# Design review: a minibinder for an Alcaligenaceae molybdenum cofactor sulfurase middle domain-containing protein

Target sequence: MTQTAYPIDGCGALEDEDADKYQAQWLLVTPEFEPIDLDEHPALDQVSLKLHLGYLVITAPGMLRLDIVPDVLEDDESVWRTAHRDGIPFSVVDEGDLAAAWFSNYLGTPVRLAKRMPEGSKPAE

Starting binder, 63 residues: GPKKLTRKEAEDRRLASSYYEGKEKLEKLADKNPKARKLYERYKKKKDMSALEFLKEILKILQ

Structure prediction before any mutation:
Amino acid sequence: MTQTAYPIDGCGALEDEDADKYQAQWLLVTPEFEPIDLDEHPALDQVSLKLHLGYLVITAPGMLRLDIVPDVLEDDESVWRTAHRDGIPFSVVDEGDLAAAWFSNYLGTPVRLAKRMPEGSKPAE
Amino acid sequence: GPKKLTRKEAEDRRLASSYYEGKEKLEKLADKNPKARKLYERYKKKKDMSALEFLKEILKILQ
């Protein structure tokens, strides 16, 4: 049965048999790791998502295709960051410079793609 | 089920996937866009850029 989810805040729907497990998994943040104001960026409505061959495939008008791996063993603490929403902290993974460059070029302002983590998550000890 | 990738493996695999599309689009643009031609020639002859740097330059040109 096809599921509908919104994996990246402000972006288009993912329709897939496994979509629900990615609901609200990513957000866009400033370089200071605060959520961007989605009302200022209506172009995000045209960001399209699909799952293909183990990737979350991200497309938008005028852009190179961006592939990210949605299912990752988050074993690298060097990319863990603390984000803040209305002053309240939460843990994220920085998805890296390629995704950041992609969304920054698409929106015309510096942003980064962040992946939410369960509070207290760690690499295997 | 398939084994999850480490963060490093995921980054390497993602870069490889995007790299082939980016290269193909750059080759198609090289005849029409001077910046694309310059990047294509630099990449083809010298390859003094990482895959990540190459893709970032392509993104600038496609805008």

The site has three parts. At one end, a target loop presents nonpolar V69, V72 and L73 beside acidic E74, D75 and D76, and meets the binder's N-terminal loop and the start of helix 1. In the middle, target Y55, R65, D67 and I68 lie along helix 1. At the other end, target L64 and a helix bearing D97, L98, A101, W102 and N105 form a largely hydrophobic patch facing binder helix 3.

All structures and binding outcomes here are predictions, with no experimental measurements behind them. Each round mutates the running best, at first the starting binder, and is judged against it.

## The central strand and its flanks

Round 1 combines E21D and L59I. Binder E21, in helix 1, lies against target L64 and R65 and hydrogen-bonds to the R65 backbone, while binder L59, in helix 3, contacts target L64, A101 and W102. Computed binding goes down sharply. The model cannot place the variant reliably, so either mutation could be responsible. One possibility is that β-branched isoleucine fits the patch less well than leucine.

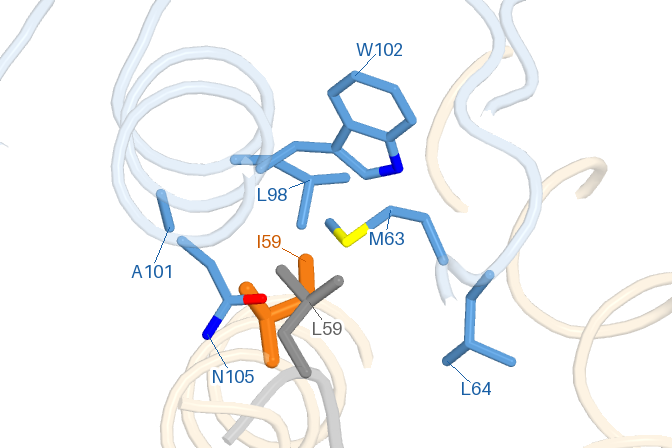
L59I near target L64, A101 and W102, with the old side chain in gray, the new one in orange and target residues in blue. In every panel, a dashed line is a polar contact in that particular model; some don't hold up in repeat predictions, and the text doesn't count them.

Round 2 tries T6I and R14T. The loop threonine touches target D75, and the helix 1 arginine lies across target D67 and I68, hydrogen-bonding to the E95 backbone. The variant is predicted to bind more weakly, and its position is uncertain. Threonine probably cannot reproduce the arginine's reach, and isoleucine offers no polar group to the nearby aspartate.

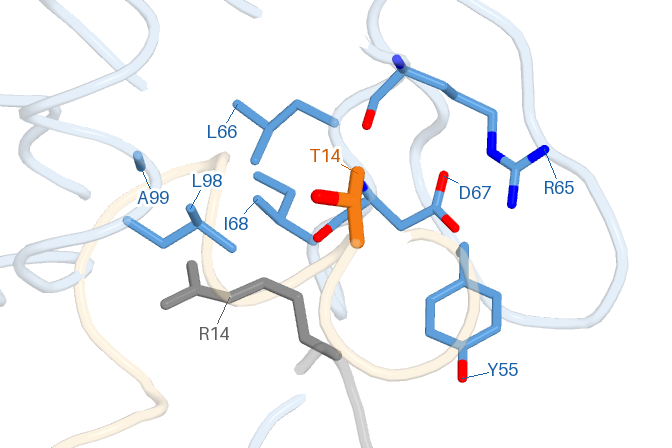
R14T, laid onto the earlier design's pose, beside target Y55, D67 and I68.

In round 3, T6Y changes the residue beside target D75, and E21M replaces the glutamate bonded to the backbone of target R65. Predicted affinity decreases. No dependable structure emerges, but plausible causes are a bulky ring in the loop and the loss of the carboxylate at binder position 21.

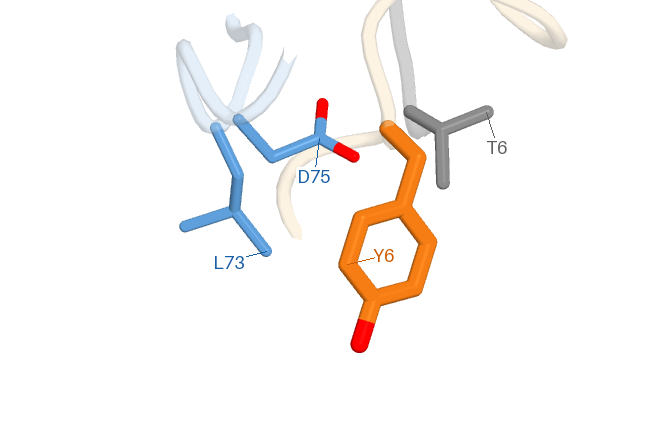
T6Y beside target L73 and D75.

Round 4 pairs R13E with L55K. Binder R13 rests on target Y55 and hydrogen-bonds to it through the binder backbone, while binder L55 contacts target L98. By the model, this design is far less likely to bind, and it finds no convincing placement. Lysine may bring charge into a nonpolar contact, and reversing the arginine's charge may suit this acidic target poorly.

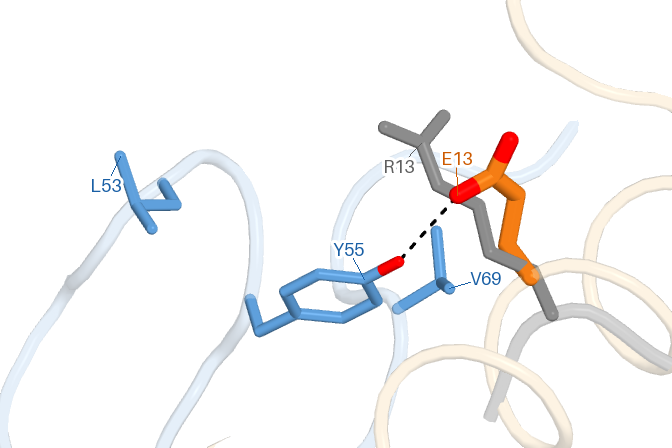
R13E near target L53, Y55 and V69.

Round 5 makes L5I, E21R and K56M. Binder L5 touches target V69 and pairs backbones with L73, binder E21 meets target L64 and R65, and binder K56 forms a salt bridge with target D97. The set is predicted to be tolerated, with binding about unchanged, so the starting binder remains the running best.

The isoleucine keeps the old contacts and adds a backbone hydrogen bond to target D71, which binder P2 now touches. The arginine sits near the like charge of target R65, and the methionine trades the salt bridge for contact with target A101. Gains and losses may cancel.

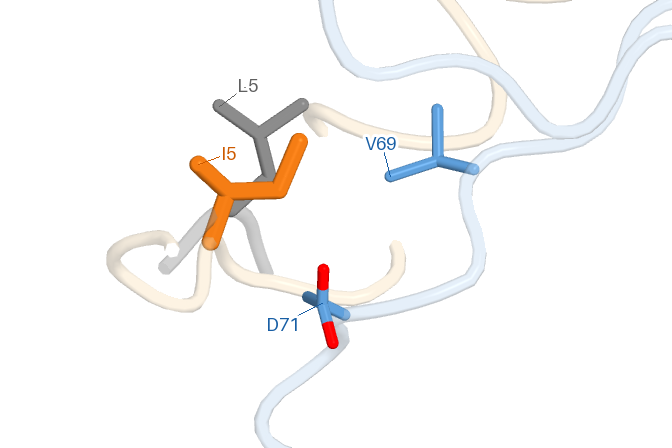
L5I beside target V69 and D71.

Round 6 applies R14N and E21D, shortening the helix 1 side chains that hydrogen-bond to the backbones of target E95 and R65. The design is predicted to bind far more tightly and becomes the running best, carrying both mutations forward.

Binder N14 still touches target D67 and I68 but now hydrogen-bonds to the V69 backbone. Binder D21 keeps the backbone bond to target R65 and adds a salt bridge with it. Elsewhere, binder R7 reaches target V79, and binder S18 and Q63 gain hydrogen bonds to the target's D67 backbone and N105, respectively. Short polar groups with suitable geometry may let the helix seat better. Neither mutation is tested alone, although the presence of E21D here shifts suspicion for round 1 toward L59I.

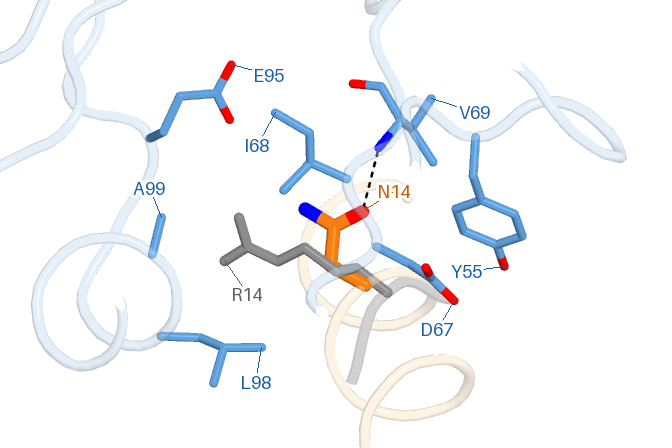
R14N among target D67, I68, V69 and E95.

## The acidic loop and the face of helix 1

Round 7 introduces R7A and L62F. Binder R7 forms salt bridges with target E74 and E95, lies against V72, D76 and V79, and makes backbone hydrogen bonds with L73 and D75. Binder L62, late in helix 3, touches target L64. The pair is predicted to be highly damaging.

Alanine retains only the bond to target D75, and the contacts of binder T6 with target D75 and of binder Q63 with target N105 loosen. Since phenylalanine still touches target L64, the likelier cause is the removal of a long cation from acidic surroundings.

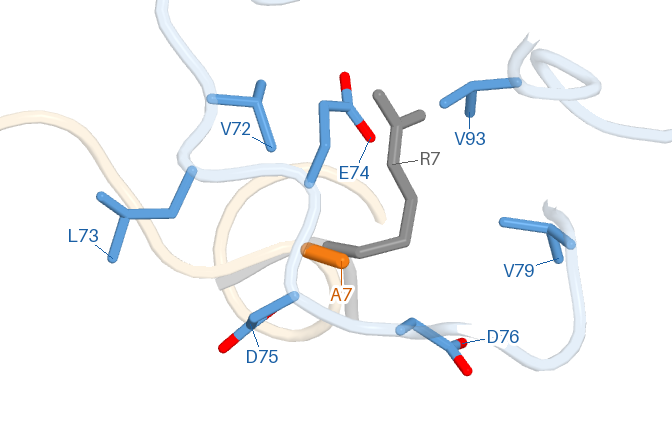
R7A near target V72, E74, D75, D76 and V79.

Round 8 tests S18A and I58V. The serine, in helix 1, hydrogen-bonds to the backbone of target D67, and the isoleucine, in helix 3, rests on target L64. Computed binding goes up, and both mutations join the running best.

Binder A18 only grazes target R65 and L98, binder V58 stays on target L64, and binder R13 loses its backbone bond to target Y55. These contacts do not explain the gain. Alanine's strong helix preference, or having no hydroxyl to desolvate, may contribute.

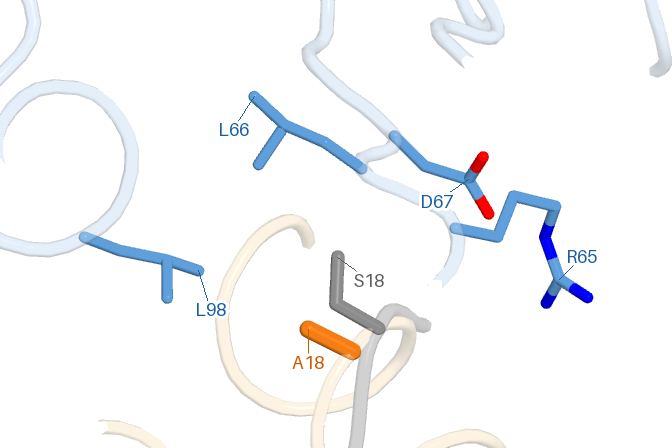
S18A beside target R65, D67 and L98.

Round 9 makes L15V and G22A, at helix 1 positions that just brush target L98 and L64, respectively. The model finds this variant less likely to bind. The valine remains marginal, the alanine settles against target L64, and binder L59 loses contact with target N105. The added methyl may nudge the helices out of place, or valine may weaken helix 1.

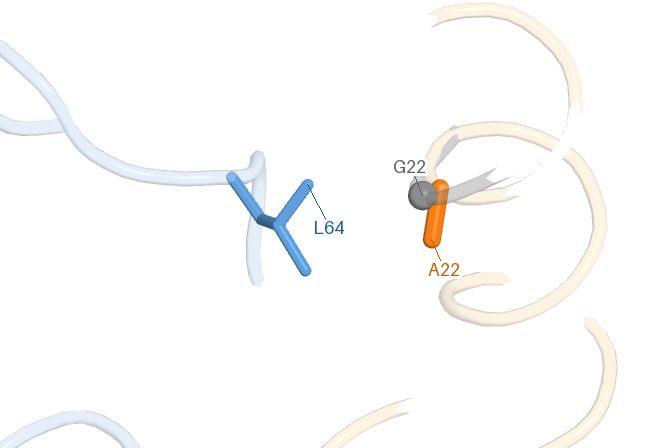
G22A next to target L64.

## The rim of the hydrophobic patch

Round 10 combines L52V and Q63E. Binder L52, in helix 3, lies on target D97 and L98, while the terminal glutamine touches target N105 and hydrogen-bonds to its backbone and side chain. Predicted affinity decreases steeply.

The valine hardly reaches target D97, and the glutamate keeps only the side-chain bond. Binder R13 regains its bond to target Y55 and binder L15 closes on target L98, but this apparently cannot offset a looser hold at both ends of the patch.

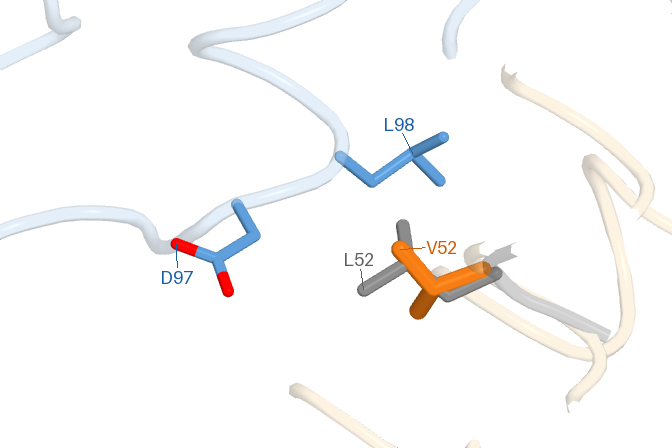
L52V beside target D97 and L98.

Round 11 tries K25Q and L52A. The lysine, in helix 1, skims target M63, L64 and R65, and the leucine covers target D97 and L98. The result is predicted to bind much more weakly.

Although the glutamine meets target L64, the alanine has no lasting contact. Binder L59 also leaves target W102, and binder Q63 loses a hydrogen bond to target N105. Together with round 10, this suggests that binder position 52 needs leucine's reach.

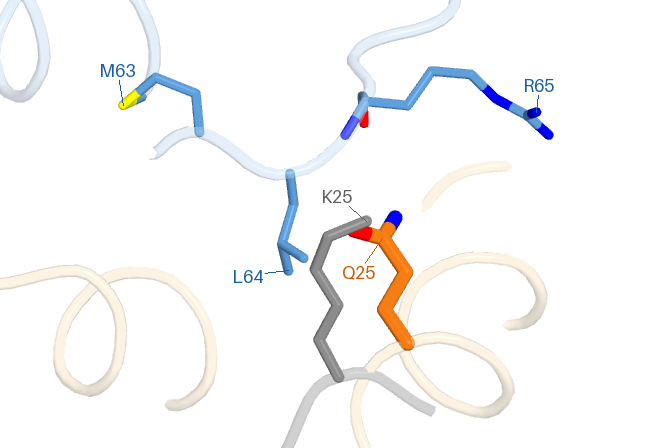
K25Q near target M63, L64 and R65.

Round 12 brings L15V, K35E and K56E. Binder L15 lightly touches target L98, binder K35 in helix 2 has no regular partner on the target, and binder K56 now rests on target A101. Computed binding goes down.

The first two positions show no change in contacts, while binder E56 only brushes target D97 and A101. The contacts offer little explanation, though L15V is common to this loss and that of round 9.

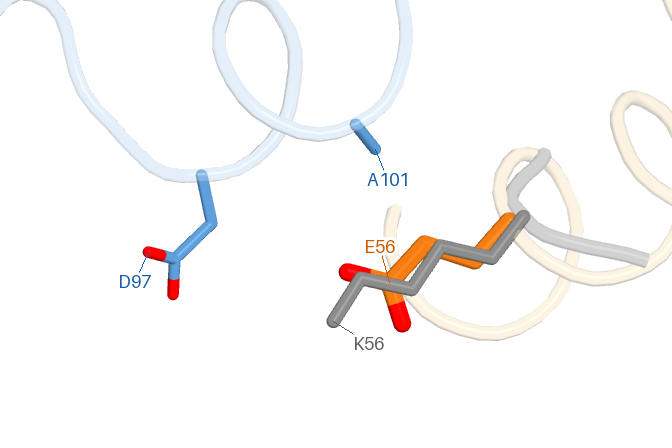
K56E beside target D97 and A101.

## Around target I68, L98 and L64

Round 13 pairs L5W with N14Y. Binder L5 touches target V69 and pairs backbones with L73, while binder N14 contacts target I68 and bonds to the V69 backbone. Together the mutations are predicted to be severely damaging.

Tryptophan preserves the loop contacts and adds a backbone bond to target D71. Tyrosine reaches target I68 and L98 but gives up the V69 bond. Binder A10 also leaves target V72, and binder D21 loses its salt bridge with target R65, suggesting that the tyrosine ring props helix 1 away from the surface.

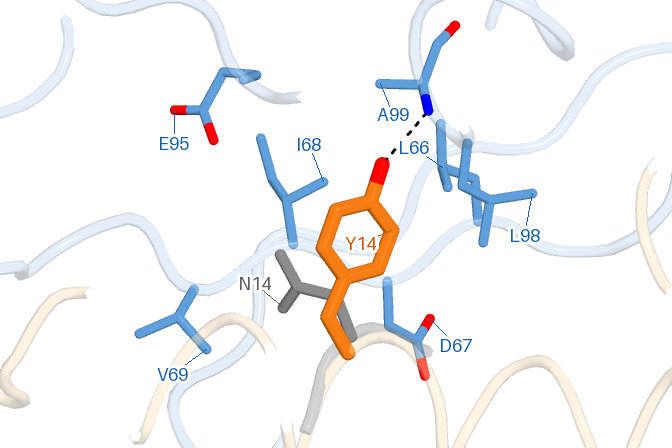
N14Y among target D67, I68, V69 and L98.

Round 14 makes L5M, K56R and L59R. Binder L5 lies along target V69 and L73, binder K56 touches target A101, and binder L59 sits among target L64, A101, W102 and N105. By the model, binding becomes far less likely.

Methionine keeps the loop contacts, but binder R56 has no stable partner and binder R59 scarcely meets target L64. Binder L55 comes off target L98, binder D21 loses its bond to the target R65 backbone, and binder K25 nears that arginine's like charge. The probable cause is a charged group at the center of the hydrophobic patch.

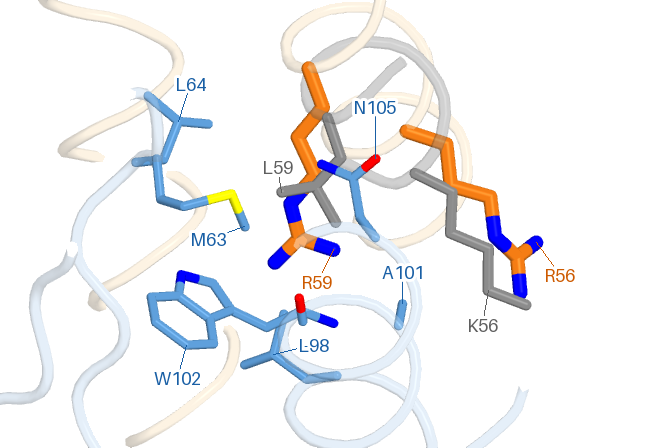
L59R and K56R near target L64, L98, A101, W102 and N105.

Round 15 tests N14F and L62A, replacing the asparagine that meets target I68 and V69 and a leucine that covers target L64. Predicted affinity decreases greatly.

Phenylalanine spreads over target L66, D67, I68 and L98, yet the V69 hydrogen bond disappears, as does the salt bridge from binder D21 to target R65. Alanine leaves target L64 and merely grazes G62, which may add to the loss. The echo of round 13 suggests that extra packing at binder position 14 does not repay the polar contacts it displaces.

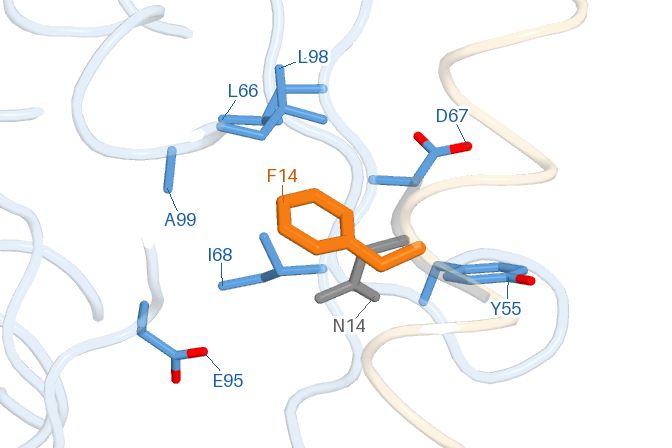
N14F among target L66, D67, I68 and L98.

Round 16 applies T6S, L55V and K56E, at residues that touch target D75, L98 and A101, respectively. The set is predicted to be advantageous, and all three enter the running best.

Serine only skims target V72, L73 and D75, valine lightly meets target L64 and L98, and glutamate stays on target A101. These lighter contacts do not account for the improvement. K56E can evidently be accommodated, which points toward the other mutations in round 12.

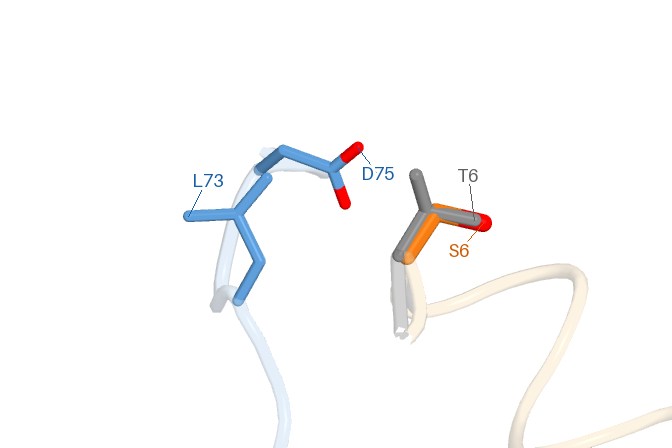
T6S beside target L73 and D75.

Round 17 combines A18G and L59E. Binder A18 now rests on target L98, and binder L59 contacts target L64, A101, W102 and N105. Computed binding goes down by a wide margin, and the model gives no trustworthy complex. Glycine probably loosens helix 1 while removing a nonpolar contact, and a carboxylate would be costly to bury in the patch.

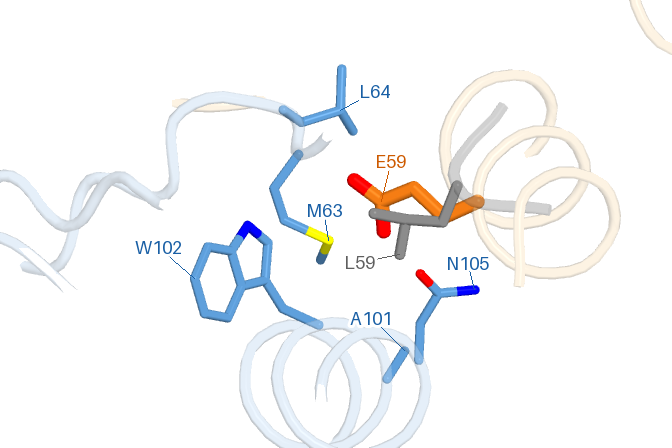
L59E, laid onto the earlier design's pose, near target L64, A101, W102 and N105.

## The whole interface

The overall best is the round 16 design, which carries T6S, R14N, S18A, E21D, L55V, K56E and I58V. It is predicted to bind far more tightly than the starting binder, and its interface is modelled with confidence.

Final sequence: GPKKLSRKEAEDRNLASAYYDGKEKLEKLADKNPKARKLYERYKKKKDMSALEFVEEVLKILQ

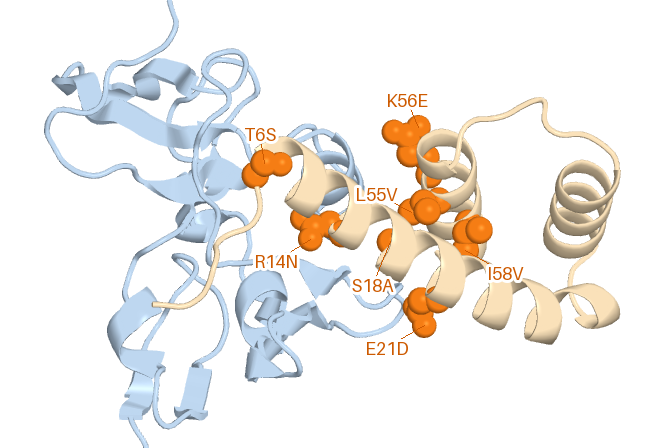
The final complex, with the target in pale blue, the binder in pale orange and side chains that differ from the start as orange spheres.

Because every round changes several residues, preferences at single positions are inferences. At the acidic loop, the predictions favor arginine at binder position 7, bridging target E74 and E95. Binder position 5 pairs backbones with target L73 with every nonpolar side chain tried, while position 6 appears to prefer a small polar residue.

Along the strand, the predictions favor short polar side chains: asparagine at binder position 14 for the target V69 backbone, and aspartate at 21 for target R65. Between them, binder S17, never varied, hydrogen-bonds to target D67, and alanine at 18 fits against target L98.

On the hydrophobic patch, they favor leucine at binder positions 52, 59 and 62, with glutamine at 63 meeting target N105. Valine suffices at binder positions 55 and 58, and position 56 does not need a positive charge. On the binder, the predictions argue against aromatic rings at 14, valine at 15, shortened side chains at 7 or 52, and charge at 55 or 59.